Substitutions in a nanobody designed against COX assembly mitochondrial protein

The target was COX assembly mitochondrial protein from fabids, or possibly one domain of it: MTLNGAVTRDGCGRLHQALSDCHRRIPAGPGRESTCRHLNQALAQCLVSQACPEEFEAVRTLCASGGTALKRSQCQQAQVSLAVCLSSHQEQQ

The starting binder was a nanobody (VHH), numbered sequentially along its chain: QVQLQESGGGLVQAGGSLRLSCAASGSPLIPSNVGWYRQAPGKQRELVAAITSSGSTNYANSVKGRFTISRDNAANTVYLQMNSLKPEDTAVYYCNVEYSFRGVLLGEYWGQGTQVTVSS

Structure prediction before any mutation:
Amino acid sequence: MTLNGAVTRDGCGRLHQALSDCHRRIPAGPGRESTCRHLNQALAQCLVSQACPEEFEAVRTLCASGGTALKRSQCQQAQVSLAVCLSSHQEQQ
Amino acid sequence: QVQLQESGGGLVQAGGSLRLSCAASGSPLIPSNVGWYRQAPGKQRELVAAITSSGSTNYANSVKGRFTISRDNAANTVYLQMNSLKPEDTAVYYCNVEYSFRGVLLGEYWGQGTQVTVSS
């Protein structure tokens, strides 16, 4: 399920602030990571889907379940495509 | 799916050397941070050495000058060269990789560990 457009643009900024606030509230350590995990995952998904939307969606769809050797191969190829896309956007920053 | 395979552990006499390897498979991404951790019986897991994608390194004070972390991105492998080993280095050593995008953690993976035993 995708949230409507607010998350894909303004939501990344709001998620970034929310994660920062979570980190400020909770001391560094394992407790911070577990407590703030959902915010980190939400922000990561927002940034990845913003930079590489088609590749992200392919991974979500093709890697949703295990199965045949073909399904595993398609999932792996989608992961490669996403990684290549992310690498090109990482260097531009 | 990311899998980590550690190797190179074993039994060695004090003053000896070992080289640990951690080979990553299942992802073409280059880890943003790779580290070796160790856990001795009855103690908490502690960072031993870490290396970033840019090659910056960080070492625990107890191993500085004796251990060297390095990475081979083409082989998707990270190494820990351990020289001048001491009995207090005895522990299970774990490989850890982190993948990040624009400073945000995407995922973190751990190996199953390799035993290092240093006898006096």

All structures and effects on binding were computed, so they are plausible estimates rather than measurements.

Trial 1 changed the binder from P to L at position 28, L to F at position 29 and R to L at position 102, and the predicted effect was negative. Originally, binder P28 and L29 in CDR1 rested against target A83, with P28 also reaching target V80, while binder R102 in CDR3 made a backbone hydrogen bond to target Q90. The variant could not be placed reliably, leaving the cause unclear. The starting design remained the template, the best design so far.

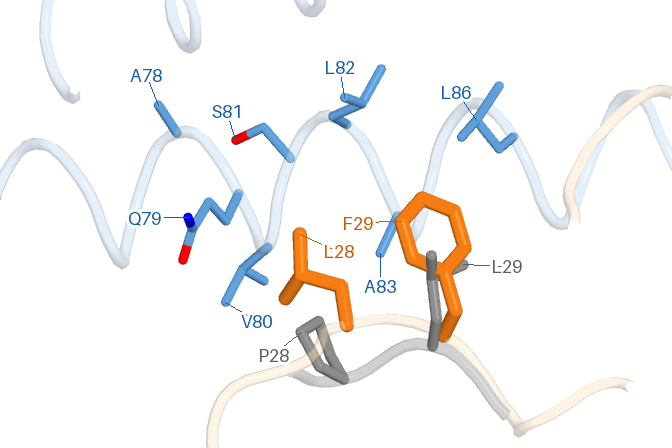
L to F at position 29 and P to L at position 28, overlaid on the earlier pose near target V80 and A83, with old side chains gray, new ones orange and target residues blue. In every panel, a dashed line is a polar contact in that particular model; only those that persist from model to model count as bonds in the text.

Trial 2 combined G to W at position 26, L to T at position 29 and S to R at position 100. Predicted affinity was far higher, and this became the template. Where glycine had made no steady contact, binder W26 lay against target Q79, plausibly because its broad ring could cover the glutamine side chain. Binder position 29 moved from target A83 to L86, binder P28 also left A83, and position 100 kept its backbone hydrogen bond to target Q90. This trial alone could not apportion the gain.

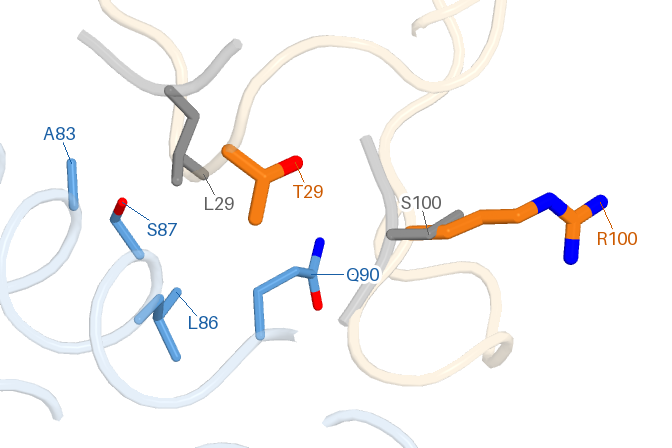
L to T at position 29 and S to R at position 100, with target A83, L86 and Q90.

Trial 3 introduced W to G at position 26, F to Y at position 101 and R to G at position 102, and the variant was predicted to bind far worse. In the template, binder F101 sat among target L47, V48, A51, L86, H89 and Q90, while binder R102 hydrogen-bonded to target H89, Q90 and Q92. No dependable pose emerged. A hydroxyl may have suited the largely nonpolar site poorly, but removal of the tryptophan or arginine could equally have been responsible.

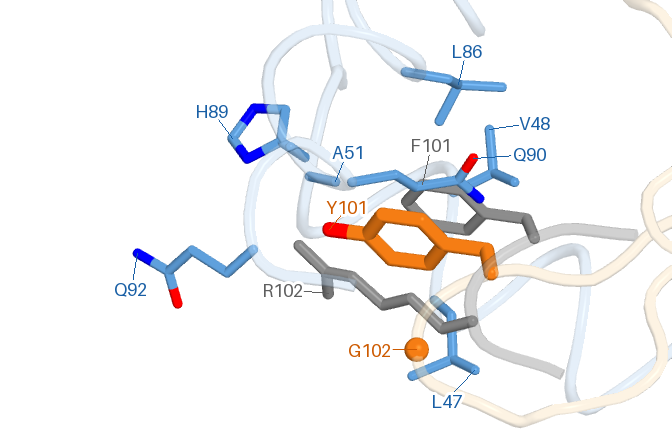
F to Y at position 101 and R to G at position 102, with target L47, L86, H89 and Q92.

In trial 4, W to G at position 26 alone was computed to be unfavorable. The contact with target Q79 disappeared, and binder T29 came away from target L86. This isolated a benefit of the tryptophan, which may have steadied CDR1 against the target helix.

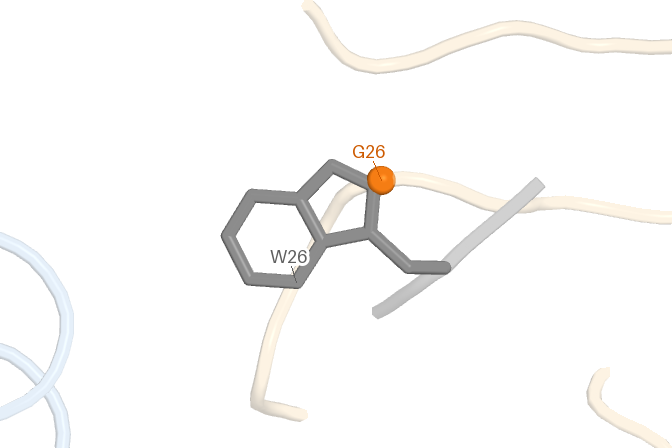
W to G at position 26, with the old binder overlaid on the new pose.

Trial 5, S to N at position 27, left predicted affinity about the same, and the template was kept. The serine had only grazed target A83, and the asparagine found no steady partner. Binder W26, P28 and T29 gained contacts with target Q76, Q79 and A83, respectively, while T29 left target L86 and binder R100 lost its backbone bond to target Q90. These changes may have offset one another.

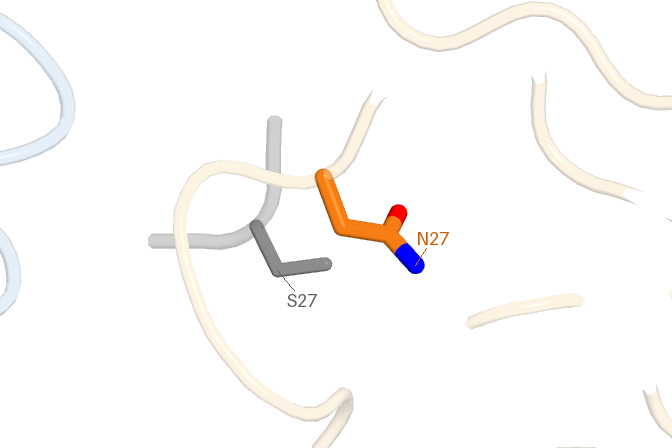
S to N at position 27 of the binder.

Trial 6 substituted E to S at position 108. The variant was predicted to bind better and became the template. Binder E108 in CDR3 had been close to target E33, whereas the neutral serine made no steady contact, suggesting relief of repulsion between negative charges. CDR1 also rearranged its contacts as in trial 5. Because that rearrangement had come with no net gain there, charge removal was the likelier explanation.

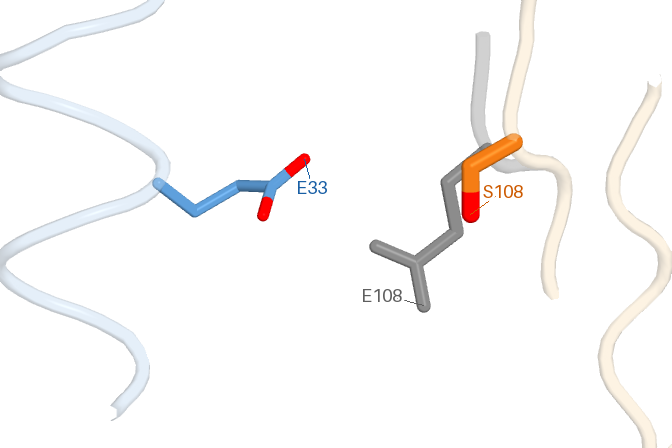
E to S at position 108, with target E33.

Trial 7, L to Y at position 105, was far inferior by the score. The tyrosine retained this CDR3 position's backbone hydrogen bond to target N40 and added a hydrogen bond to target E33. However, binder W26, P28 and T29 lost their respective contacts with target Q76, Q79 and A83. An added hydrogen bond, which must compete with water, apparently did not repay the lost CDR1 packing.

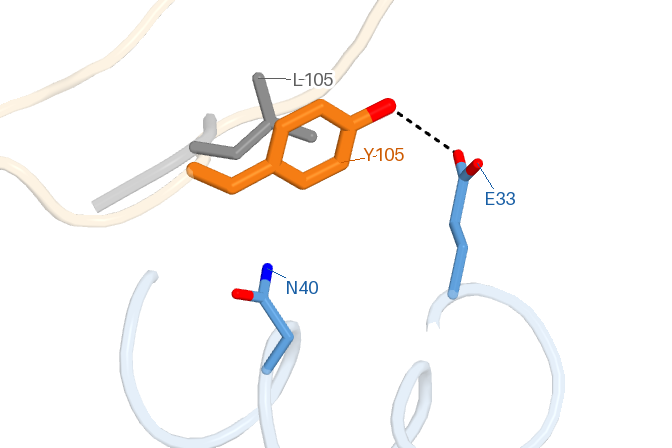
L to Y at position 105, with target E33 and N40.

Trial 8 brought together R to K at position 100, R to E at position 102 and L to W at position 106, with a strongly negative predicted effect. In the template, binder R100 only brushed target Q90, binder R102 engaged target H89, Q90 and Q92, and binder L106 lay against target A44 and V48. The variant's placement was uncertain. Charge reversal at 102 or crowding at 106 were possible causes, but neither was isolated.

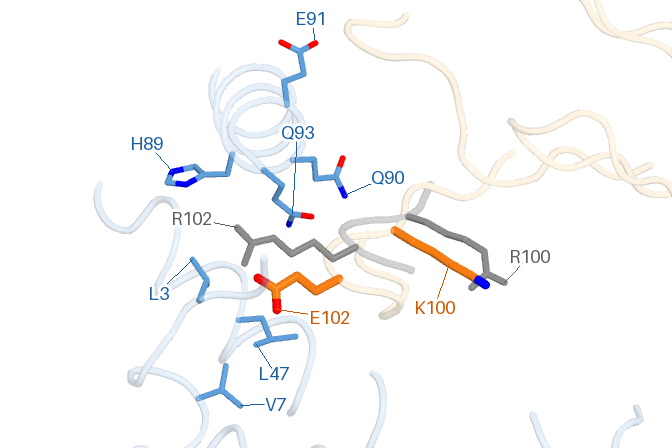
R to E at position 102 and R to K at position 100, with target H89, Q90, E91 and Q93.

Trial 9 made P to L at position 28, R to K at position 102 and L to F at position 105, and predicted affinity was much lower. The replaced residues had contacted target Q79, the H89 to Q92 segment and N40, respectively. No trustworthy pose showed what became of these contacts, but keeping a positive charge at 102 was not enough in this combination.

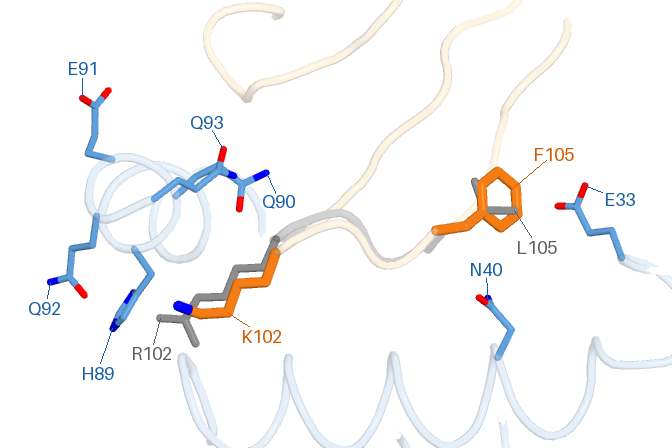
R to K at position 102 and L to F at position 105, with target N40, H89, Q90 and Q92.

In trial 10, R to S at position 100 was computed to be highly unfavorable. The arginine had scarcely touched target Q90, whereas the serine made a backbone hydrogen bond to it. Binder T29 and F101 gained contacts with target L86 and V48, respectively, but the CDR1 contacts acquired in trial 6 were lost. Local contacts did not explain so large a penalty, and the arginine may have acted indirectly, through loop shape or charge.

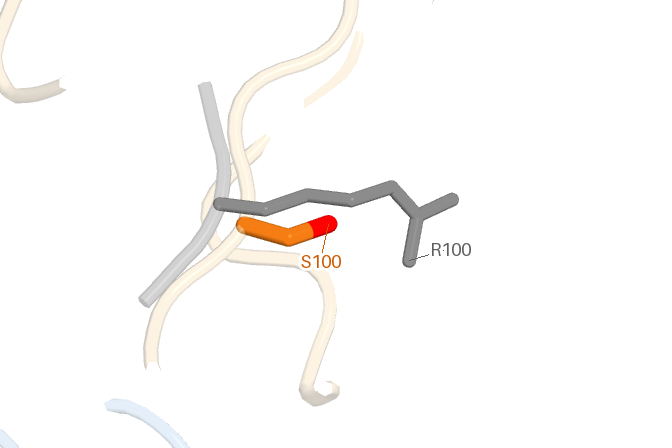
R to S at position 100 of the binder.

Trial 11 changed V to S at position 104, and the variant was predicted to bind much worse. Binder V104 had nestled against target L43, A44 and L47, and with serine the complex could not be modelled with confidence. This hydrophobic helix face probably needed a nonpolar partner, since serine covers less surface and its hydroxyl is costly to bury.

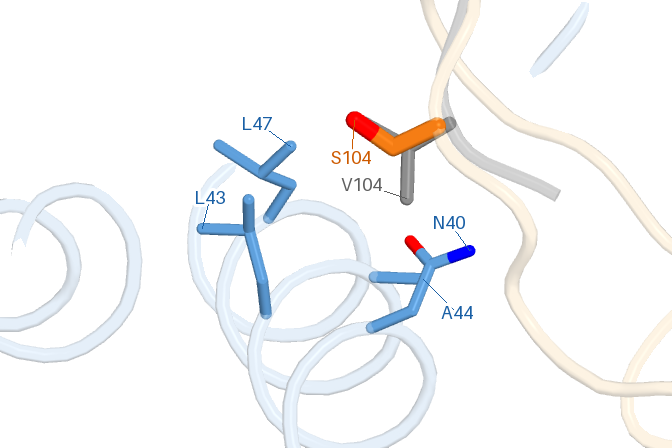
V to S at position 104, with target L43, A44 and L47.

Trial 12 combined P to L at position 28, R to P at position 102 and L to F at position 105, and was far inferior by the score. As in trial 9, the template's contacts with target Q79, the H89 to Q92 segment and N40 gave way to an unresolved pose. Proline restricts the backbone and lacks an amide hydrogen, but the substitutions shared with trial 9 could also have accounted for the result.

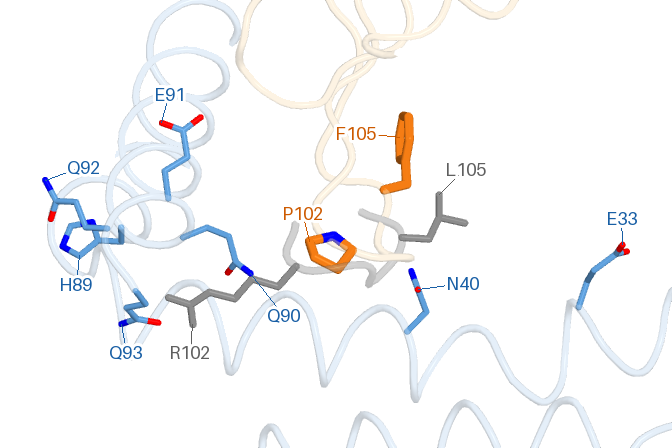
R to P at position 102 and L to F at position 105, with target N40, H89, Q90 and Q92.

For trial 13, P to H at position 28, T to W at position 29 and L to R at position 105, the predicted effect was strongly negative. Binder position 28 exchanged packing against target Q79 for a backbone hydrogen bond to target S87, binder W29 covered target L86 as well as A83, and binder R105 added a salt bridge to target E33. Yet the pose shifted, separating binder W26 from target Q76 and Q79 and breaking the bond from binder R102 to the backbone of target H89. The new interactions seemed to be worth less than those displaced.

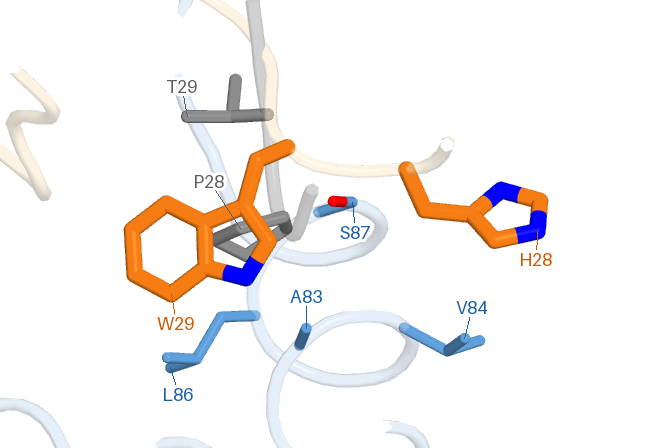
T to W at position 29 and P to H at position 28, near target A83, L86 and S87, with the old binder overlaid on the new pose.

Trial 14 introduced W to G at position 26, P to I at position 28 and Y to L at position 99, and predicted affinity was far lower. Packing against target Q76 and Q79 dwindled to a marginal contact between binder G26 and Q76, and binder I30 replaced T29 against target A83. Position 99 had no steady target contact before or after. Weaker CDR1 packing was a plausible cause, consistent with trial 4.

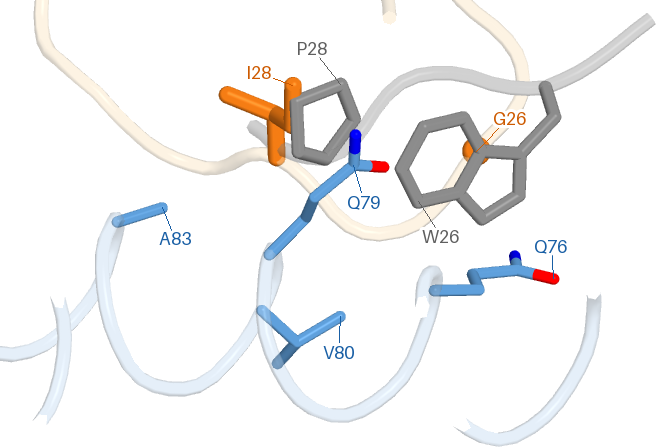
W to G at position 26 and P to I at position 28, with target Q76, Q79 and A83.

Trial 15 made R to Y at position 102, L to F at position 105 and L to D at position 106, a combination computed to be very unfavorable. The old residues had met the target's H89 to Q92 segment, N40, and the A44 and V48 patch, and the variant had no reliable placement. A carboxylate would be expected to suit that nonpolar patch poorly, although its effect was not separated from the others.

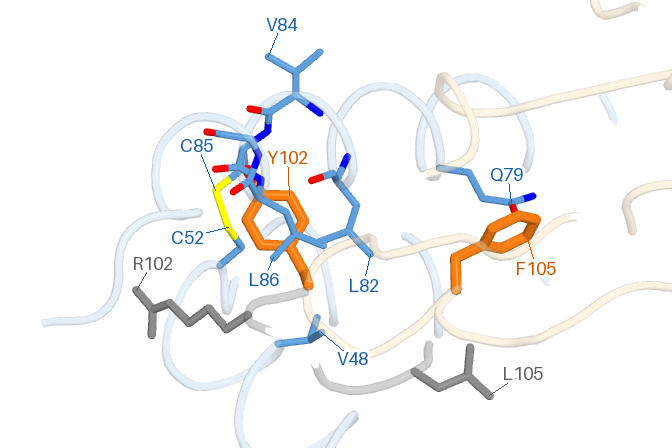
R to Y at position 102 and L to F at position 105, overlaid on the earlier pose, with target V48, C52, L82 and L86.

Trial 16, N to F at position 33, was about neutral by the score and was not carried forward. Neither side chain at this CDR1 position made steady contact with the target, so the added hydrophobic surface presumably had nothing to cover.

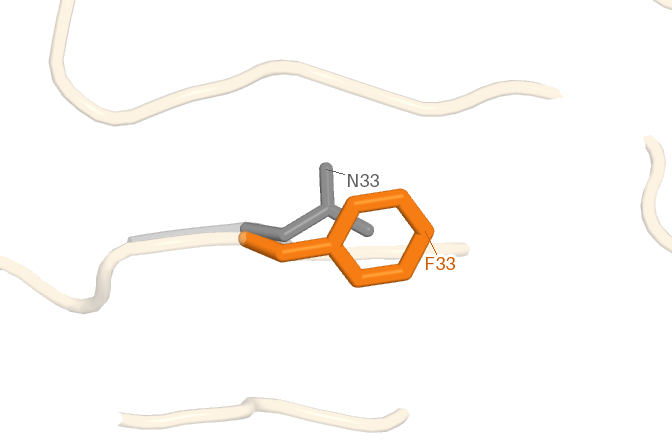
N to F at position 33 of the binder.

The best design was the template from trial 6: QVQLQESGGGLVQAGGSLRLSCAASWSPTIPSNVGWYRQAPGKQRELVAAITSSGSTNYANSVKGRFTISRDNAANTVYLQMNSLKPEDTAVYYCNVEYRFRGVLLGSYWGQGTQVTVSS

It carried G to W at position 26, L to T at position 29, S to R at position 100 and E to S at position 108. It was predicted to bind far better than the starting design, with moderate confidence in the modelled interface.

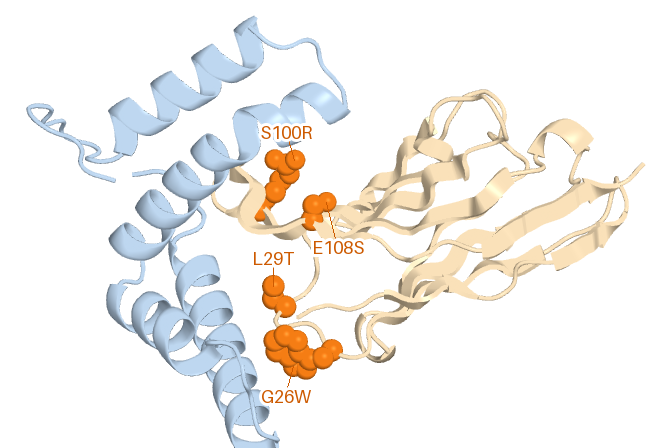
The final complex, with the target pale blue, the binder pale orange and side chains that differ from the start as orange spheres.

Overall, the predictions favored nonpolar CDR3 side chains against the target's helices: binder F101 at target L47, A51 and L86, binder V104 at target L43, A44 and L47, and binder L106 at target A44 and V48. Of these, only V104 was tested alone. Single substitutions also supported a large aromatic at binder position 26 against target Q76 and Q79, arginine over serine at 100, leucine over tyrosine at 105 beside target N40, and a neutral residue at 108 near target E33. Binder R102, hydrogen-bonded to the target's C-terminal segment, and the compact binder residues P28 and T29, against target Q79 and A83, completed the interface, though their contributions were never isolated. The predictions argued against a polar residue at 104, an acidic one at 108, and larger side chains that gained polar contacts with target E33 while CDR1 packing was lost.